The starting design is a 90-residue minibinder that rests two helices, and the loop between them, against a bacterial DUF3151 domain-containing protein.

Target sequence: MEINDMLAPPPVELPADPAATLDPAAPATALAHPDSPLVWATRAERAIESASSDDEKLVAYAYARTGYHRSLDRLRANKWKGWGPVPWSHEPNQGVLRAIAALARAAQLIGETDEYDRCRQMLSDADPDSVGRLLDN

Starting binder sequence: QEEANRKLLQVIREQRKRFLKKAKLRGGKADMEDAMSHVDVLLDLKELMKGHNASPEVQRLFRKVVREVKELQIPESLEEHEEDFELLLQ

In silico complex, binder last:
Amino acid sequence: MEINDMLAPPPVELPADPAATLDPAAPATALAHPDSPLVWATRAERAIESASSDDEKLVAYAYARTGYHRSLDRLRANKWKGWGPVPWSHEPNQGVLRAIAALARAAQLIGETDEYDRCRQMLSDADPDSVGRLLDN
Amino acid sequence: QEEANRKLLQVIREQRKRFLKKAKLRGGKADMEDAMSHVDVLLDLKELMKGHNASPEVQRLFRKVVREVKELQIPESLEEHEEDFELLLQ
């Protein structure tokens, strides 16, 4: 590791999502690839869109939390040290950015304002344009 | 040599800002995942400092930041990372 890598870490370029060639919404896909940020982000996004009851909001939050932690696993396995760019322009990163945004949205659904702020800041640090793309649209 | 020390000071200051900003977003404490990331960064910094024969000024700032990060930890994180903090403060 060079000193400059700690000043300006290179952009993360994830390998293809484990579910990249499959239907990410299918239960079979999630069961085959529970490590995929893409499958959990997709399930979380859909659950958020349709949630009205408290139980439904908690399910959306659970999916979003799962996708968030699977995203951290993939980022750390690919040279991410807790900060630095994760650009949307690299398609395999999109599931991770969507999962972070989904947790922000799910936190908002259940009234966790501090968690929303943290996830929004994490998304902004990773890819600033994704805040507009995924949260402020 | 002087260039390496200047860069090391810059890295330590920037990481200090990042640690404190994350703690502020969480009400002044680091959670278990933040703790792991902070410890990993500090261990990498300590290795870089050894490799570049860091000056006493760099070493003093580093130890100050290590103590600040330790104060951010919840009790579970302190127990999990006790040996790491002991090593870092040497």
């Amino acid at each position: 590791m060079e000193i400059n890598d700690m000043l300006a870490p290179p952009p993360v370029e994830l390998p293809a999502d484990p579910a990249a060639t499959l239907d990410p919404a299918a239960p079979a896909t999630a069961l085959a690839h529970p490590d995929s940020p893409l499958v959990w982000a997709t399930r979380a996004e859909r659950a958020i869109e349709s949630a009205s009851s408290d139980d439904e909001k908690l399910v959306a939050y659970a999916y979003a939390r799962t996708g968030y932690h699977r995203s951290l696993d993939r980022l750390r396995a690919n040279k991410w040290k807790g900060w630095g760019p994760v650009p949307w322009s690299h398609e395999p990163n999109q599931g991770v950015l969507r999962a972070i945004a989904a947790l922000a949205r799910a936190a908002q659904l259940i009234g966790e304002t501090d968690e929303y702020d943290r996830c929004r800041q994490m998304l902004s640090d990773a890819d600033p344009d994704s805040v507009g793309r995924l949260l402020d649209n | 040599q002087e260039e390496a020390n200047r860069k090391l000071l810059q890295v330590i200051r920037e990481q200090r800002k990042r640690f404190l900003k994350k703690a502020k977003l969480r009400g002044g404490k680091a959670d278990m995942e933040d703790a792991m990331s902070h410890v990993d960064v500090l261990l990498d910094l300590k290795e870089l400092m050894k490799g570049h024969n860091a000056s006493p000024e760099v070493q003093r700032l580093f130890r100050k930041v290590v103590r600040e990060v330790k104060e951010l930890q919840i009790p579970e994180s302190l127990e999990e990372h006790e040996e790491d903090f002991e090593l870092l403060l040497q």

Every complex described here is a computed model, and every binding outcome is predicted from such models rather than measured.

The binder's first helix runs from the target's Ile3, Met6 and Leu7 past Trp83 to Gln121, and its loop lies beside the target's Arg118. The second helix returns past the target's His69 and Lys81 to the N-terminus. Each design below makes one replacement in the best design so far.

## Position 41, valine to glutamate

Q: Does predicted binding rise after p.Val41Glu?

A: No, it falls. Val41, on the binder's second helix, rests against the target's Trp83, while the glutamate version cannot be placed reliably. A charge is plausibly unwelcome where a small hydrophobic side chain met an aromatic ring. Valine stays.

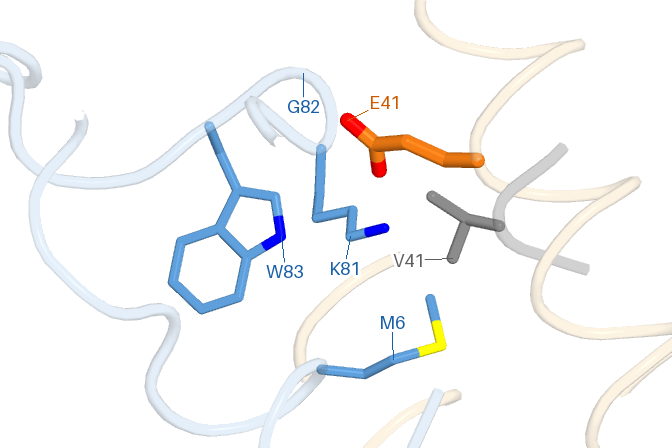
Close-up of p.Val41Glu, with the old side chain in gray, the new one in orange, and the target's Met6, Lys81, Gly82 and Trp83 in blue. Here and below, any dashes link polar atoms that lie close in one sampled model; some don't hold up in repeat predictions, and the text doesn't count them.

## Position 48, leucine to isoleucine

Q: Does p.Leu48Ile hurt the binder's predicted binding?

A: Yes, it hurts. Leu48, on the binder's second helix, nestles among the target's Met1, Glu2, Ile3 and Met6. Isoleucine is just as greasy but branches closer to the backbone, so shape may be the problem, though the model is too uncertain to show its contacts. Leucine is kept.

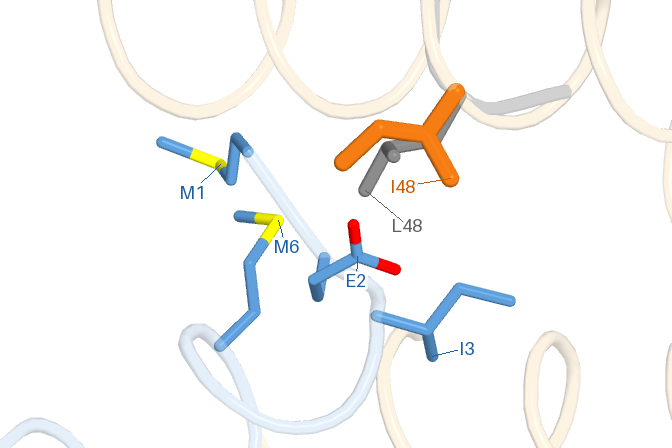
The replacement p.Leu48Ile, laid onto the earlier design's pose, with the target's Met1, Glu2, Ile3 and Met6.

## Position 26, arginine to asparagine

Q: What would you expect p.Arg26Asn to do to binding strength, if anything?

A: Probably strengthen it. Arg26 in the binder's loop lies against the target's Arg118, putting like charges together. Neutral asparagine keeps the contact, and the binder's Asp31 and Asp34 now form salt bridges with Arg118. Removing the repulsion seems to free that arginine to pair with nearby acids. This becomes the best design so far.

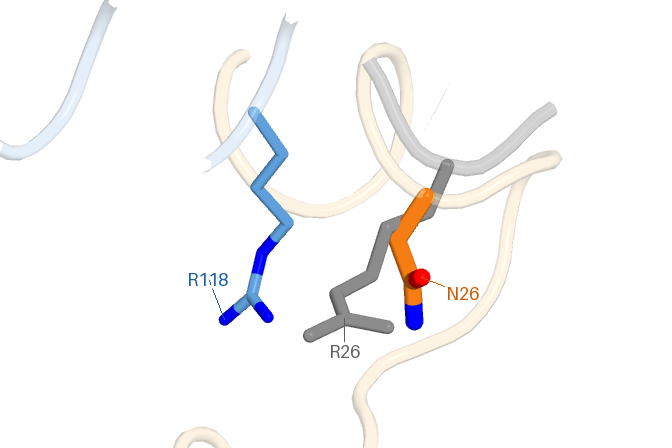
The replacement p.Arg26Asn beside the target's Arg118.

## Position 26, asparagine to aspartate

Q: Is p.Asn26Asp likely to strengthen binding?

A: No, it is predicted to weaken it greatly. The binder's Asn26 touches the target's Arg118, so an acid looks attractive here, yet the aspartate design has no dependable pose. One possibility is that it adds too much negative charge near the binder's Asp31 and Asp34. Asparagine stays.

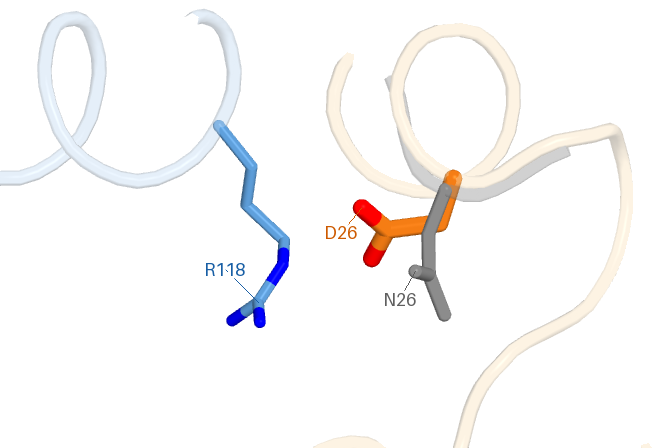
Close-up of p.Asn26Asp with the target's Arg118.

## Position 15, glutamine to arginine

Q: Can I order p.Gln15Arg without worrying about losing binding?

A: No, binding is predicted to drop. Gln15, on the binder's first helix, touches and hydrogen-bonds to the target's Trp83. Arginine still touches the ring but bonds to the backbone of the target's Lys81 instead. Positive charge near that lysine may be a cost, though the contacts do not settle it. Glutamine remains.

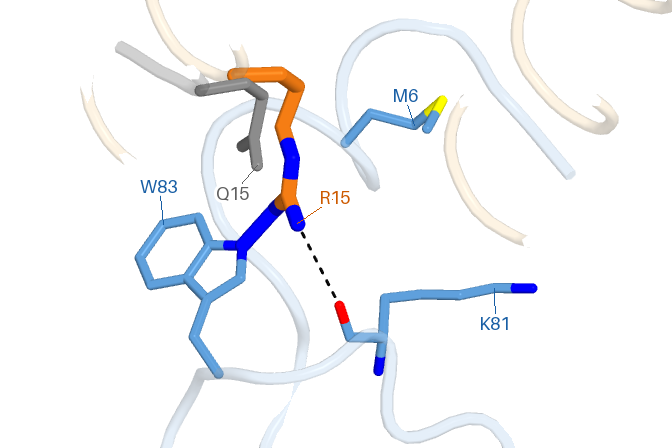
The replacement p.Gln15Arg with the target's Met6, Lys81 and Trp83.

## Position 36, methionine to tyrosine

Q: Does modelled binding rise after p.Met36Tyr?

A: No, it stays about flat. Met36, on the binder's second helix, leans on the target's Arg76, whereas tyrosine finds no lasting partner. Elsewhere, the binder's Asp40 gains a salt bridge to the target's Lys81, its Asp34 loses the one to Arg118, and its Val41 shifts from Lys81 to Trp83. These changes may cancel out, and methionine is retained.

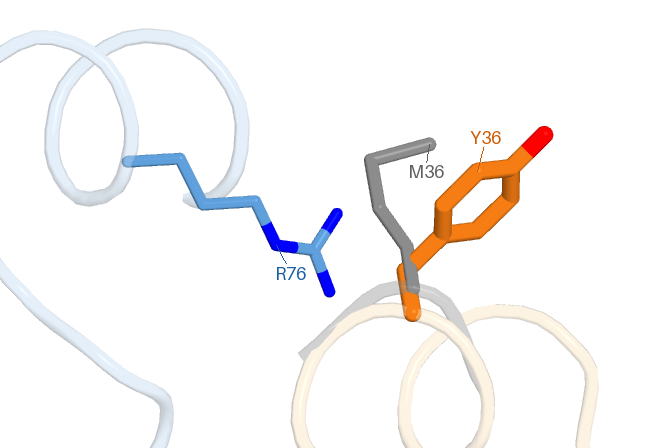
The replacement p.Met36Tyr beside the target's Arg76.

## Position 7, lysine to valine

Q: Does p.Lys7Val hurt binding in the model?

A: Yes, it does. At this spot on the binder's first helix, both side chains touch the target's Ile3. The binder's Asp34 loses its salt bridge to the target's Arg118, but the previous design loses that too at no net cost, so the contacts do not fully explain the drop. Lysine stays.

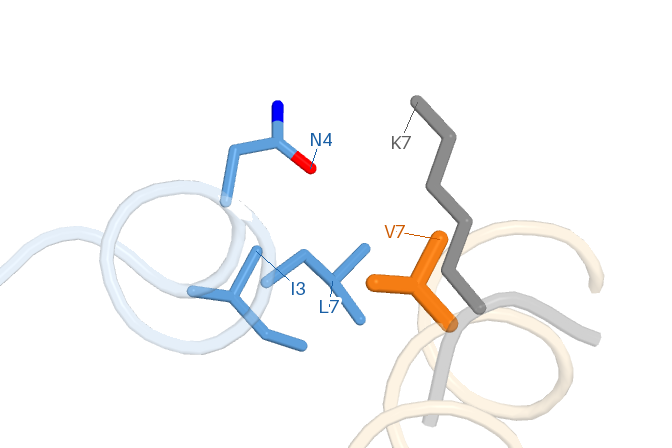
Close-up of p.Lys7Val with the target's Ile3, Asn4 and Leu7.

## Position 37, serine to phenylalanine

Q: What effect, if any, would you expect from p.Ser37Phe?

A: Much stronger binding, by the prediction. Ser37, on the binder's second helix, hydrogen-bonds to the backbone of the target's Lys81. Phenylalanine trades that bond for a seat among the target's Leu72, Arg76, Trp80, Lys81 and Gly82. The ring appears to fill a hollow lined by hydrophobic side chains and the carbon stems of charged ones.

The gain comes even though the binder's Asp31 and Asp34 lose their salt bridges to the target's Arg118, as does its Glu33 to the target's Arg65. Phe37 joins Asn26 in the best design so far.

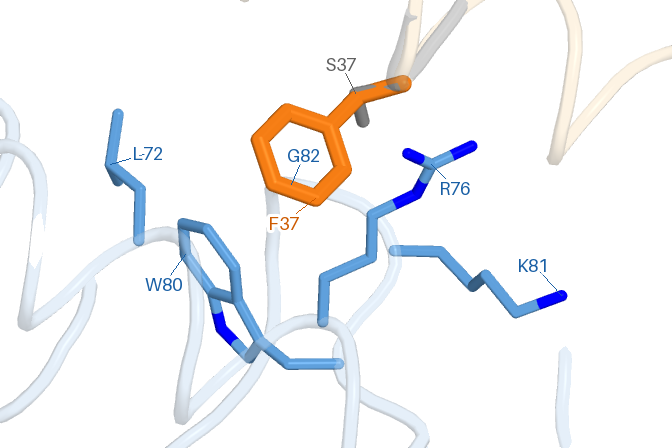
The replacement p.Ser37Phe with the target's Leu72, Arg76, Trp80, Lys81 and Gly82.

## Position 41, valine to threonine

Q: Is p.Val41Thr likely to strengthen binding?

A: No, the prediction is weaker binding. The binder's Val41 now sits against the target's Lys81, while threonine only grazes Met6, Lys81 and Trp83. The binder's Lys22 also loses its hydrogen bond to the target's Gly82 backbone, and its Asp44 slips off Met6. Threonine is nearly valine's shape, so this result and the glutamate one suggest that polarity is the trouble. Valine is kept.

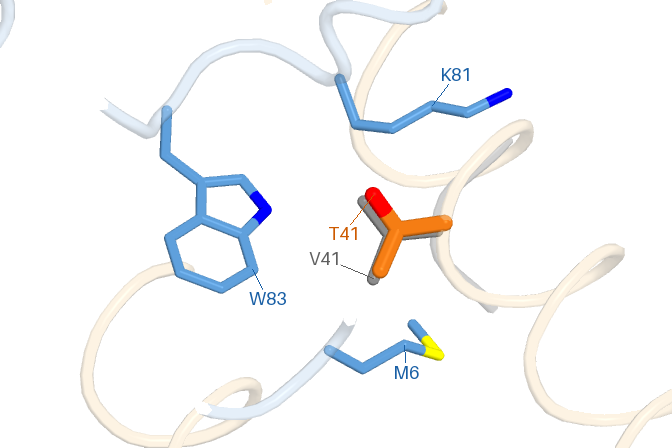
Close-up of p.Val41Thr with the target's Met6, Lys81 and Trp83.

## Position 48, leucine to proline

Q: Can I order p.Leu48Pro without risking a loss of binding?

A: No, expect binding to drop. Of the target's Met1, Glu2, Ile3 and Met6, which leucine covers, proline reaches only Ile3. The binder's Val41 and Asp44 lose packing too, although its Asp31 regains a salt bridge to the target's Arg118. Proline probably both distorts the helix and lacks leucine's reach. Leucine stays.

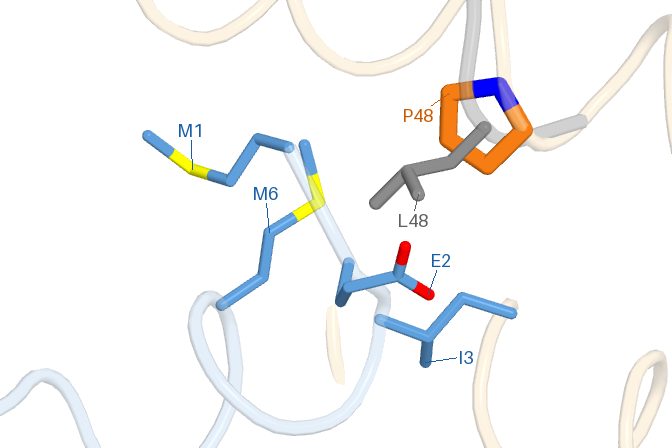
The replacement p.Leu48Pro with the target's Met1, Glu2, Ile3 and Met6.

## Position 40, aspartate to glycine

Q: Does computed binding go up after p.Asp40Gly?

A: No, it falls sharply. In the best design so far, Asp40 on the second helix forms a salt bridge with the target's Arg76. Glycine has no side chain to offer, and its flexibility may also loosen the helix one turn from the binder's Phe37. Aspartate remains.

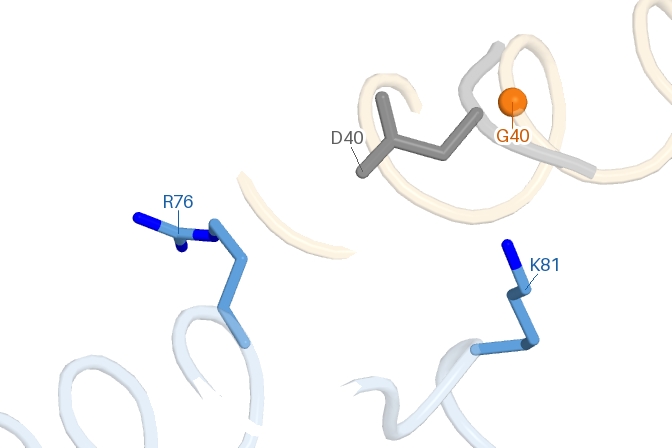
Close-up of p.Asp40Gly with the target's Arg76 and Lys81.

## Position 31, aspartate to threonine

Q: Does p.Asp31Thr hurt predicted binding?

A: No, it helps. Asp31 in the binder's loop has no stable partner on the target at this stage, whereas threonine settles against the target's Arg118. Trading an idle charge for a packing contact may explain the gain, which comes despite the binder's Asp44 losing touch with the target's Met6. Thr31 is carried forward with Asn26 and Phe37.

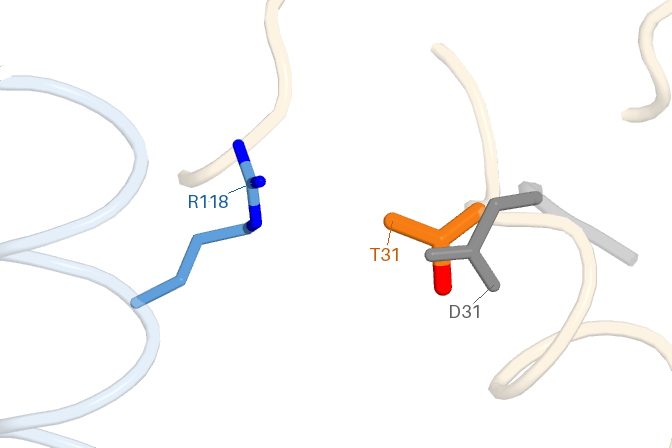
The replacement p.Asp31Thr beside the target's Arg118.

## Position 37, phenylalanine to aspartate

Q: How would you expect p.Phe37Asp to change binding strength, if at all?

A: It would probably weaken it a great deal. Aspartate makes a salt bridge with the target's Arg76 and still touches Lys81 and Gly82, but gives up the ring's contacts with Leu72 and Trp80. The binder's Asp40 meanwhile loses its own bridge to Arg76. The design seems to sacrifice hydrophobic packing just to swap one charge pair for another, and phenylalanine stays.

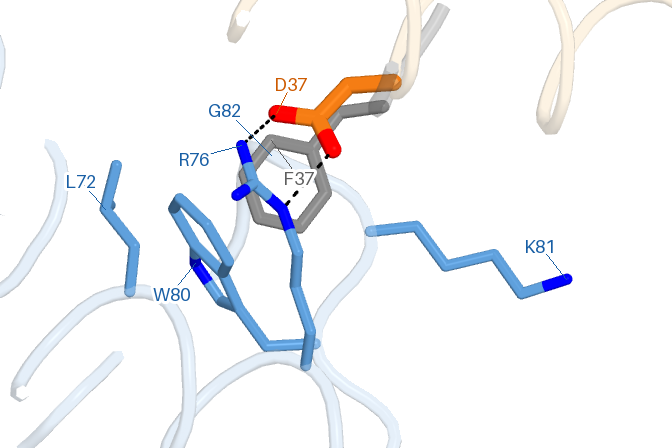
Close-up of p.Phe37Asp with the target's Leu72, Arg76, Trp80, Lys81 and Gly82.

## Position 15, glutamine to phenylalanine

Q: Is p.Gln15Phe likely to strengthen binding?

A: No, it is predicted to be about neutral. The binder's Gln15 lies against the target's Trp83, and one might picture a new ring stacking there, but phenylalanine makes no persistent contact with the target. Losing the glutamine contact has no evident cost here. With nothing gained, glutamine is kept.

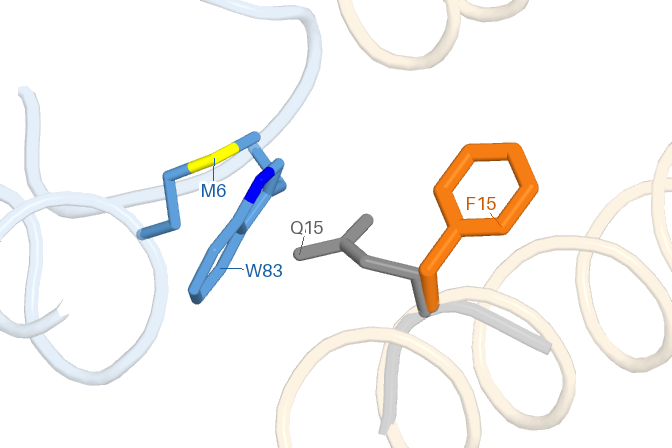
The replacement p.Gln15Phe with the target's Met6 and Trp83.

## Position 21, lysine to glutamine

Q: Can I order p.Lys21Gln without worrying about weaker binding?

A: Yes, going by the prediction, binding should hold steady. Lys21, on the binder's first helix, touches the target's Gln121. Glutamine lets that contact go, while the binder's Leu25 picks up the target's Arg118, perhaps compensating. The replacement is not carried forward.

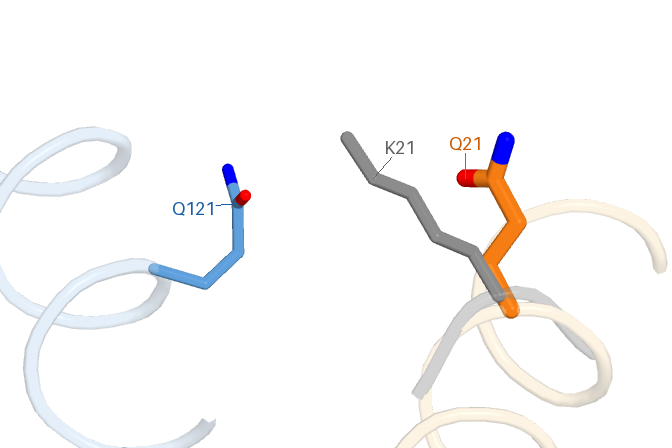
The replacement p.Lys21Gln beside the target's Gln121.

## Position 37, phenylalanine to tryptophan

Q: Does predicted binding rise after p.Phe37Trp?

A: No, it falls steeply. Tryptophan keeps phenylalanine's contacts with the target's Arg76, Trp80, Lys81 and Gly82 but misses Leu72. The binder's Glu33 gains packing and a hydrogen bond with the target's Tyr68. The larger ring may not seat as deeply, although these modest contact changes hardly account for so big a drop. Phenylalanine remains.

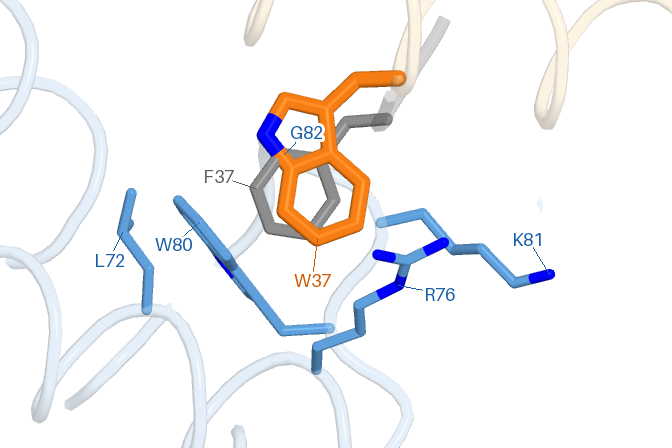
The replacement p.Phe37Trp with the target's Leu72, Arg76, Trp80, Lys81 and Gly82.

## Position 7, lysine to phenylalanine

Q: Does p.Lys7Phe hurt modelled binding?

A: Yes, badly. In the best design so far, Lys7 rests on the target's Ile3 and hydrogen-bonds to its Asn4. The phenylalanine design yields no trustworthy pose to compare. Since valine also fares worse, this position seems to prefer a flexible side chain with a polar tip. Lysine stays.

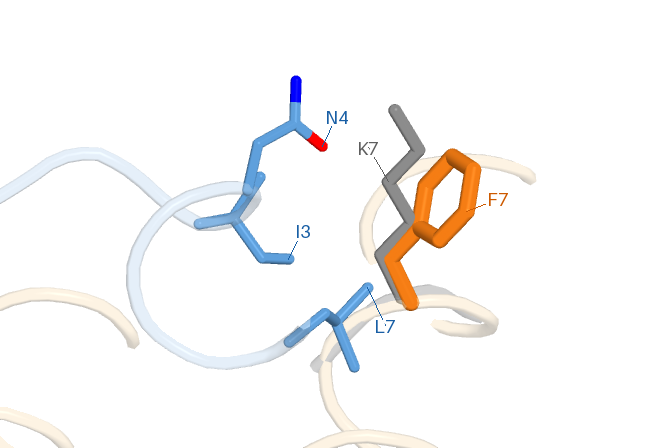
Close-up of p.Lys7Phe with the target's Ile3, Asn4 and Leu7.

## Position 15, glutamine to threonine

Q: Is p.Gln15Thr likely to strengthen binding?

A: No, it is expected to weaken it. Threonine loses glutamine's contact with the target's Trp83, but so does phenylalanine without penalty, so that loss alone is no explanation. Threonine's branching near the backbone may suit the binder's helix less well. Glutamine is retained.

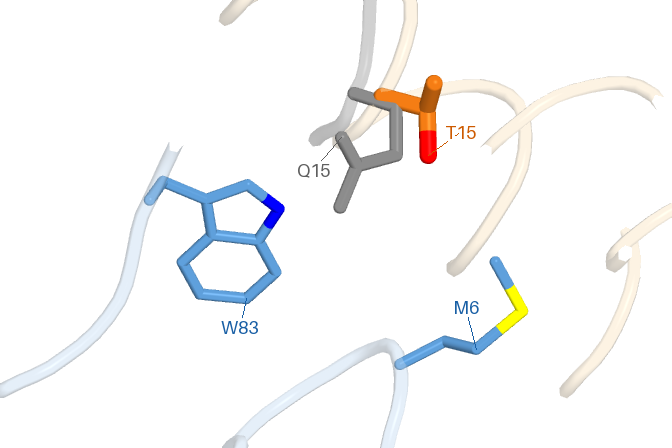
The replacement p.Gln15Thr with the target's Met6 and Trp83.

## What this target wants

The best design overall is p.Arg26Asn + p.Asp31Thr + p.Ser37Phe. It is predicted to bind far better than the start, and its interface is modelled with confidence.

Final binder sequence: QEEANRKLLQVIREQRKRFLKKAKLNGGKATMEDAMFHVDVLLDLKELMKGHNASPEVQRLFRKVVREVKELQIPESLEEHEEDFELLLQ

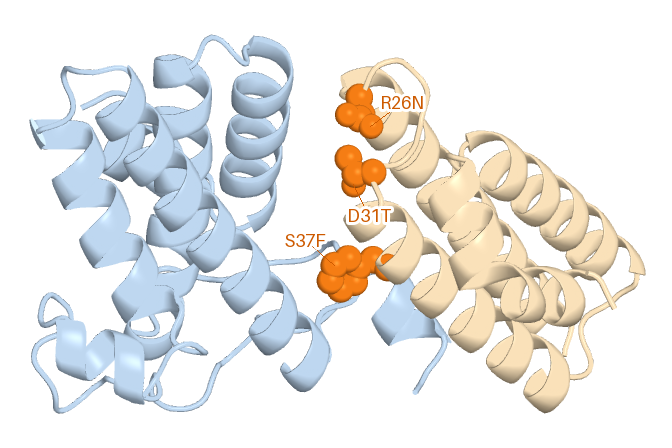
The whole final complex, with the target in pale blue, the binder in pale orange and the side chains that differ from the start as orange spheres.

The predictions favor a binder anchored by its second helix. Position 37 does best with phenylalanine, set against the target's Leu72, Arg76 and Trp80, while serine, aspartate and tryptophan all fall far behind. Position 40 favors aspartate paired with the target's Arg76, position 41 a small nonpolar valine by the target's Lys81, and position 48 a leucine covering the target's N-terminal residues.

On the first helix, the predictions favor lysine at position 7, beside the target's Ile3 and Asn4. Position 15 accepts glutamine or phenylalanine more readily than arginine or threonine. In the loop facing the target's Arg118, neutral polar residues come out ahead: asparagine at 26 and threonine at 31. Binder positions 21 and 36 each tolerate the one replacement tried.

The models argue against either charge at binder position 26, hydrophobic replacements at 7, polar ones at 41, glycine at 40, and isoleucine or proline at 48.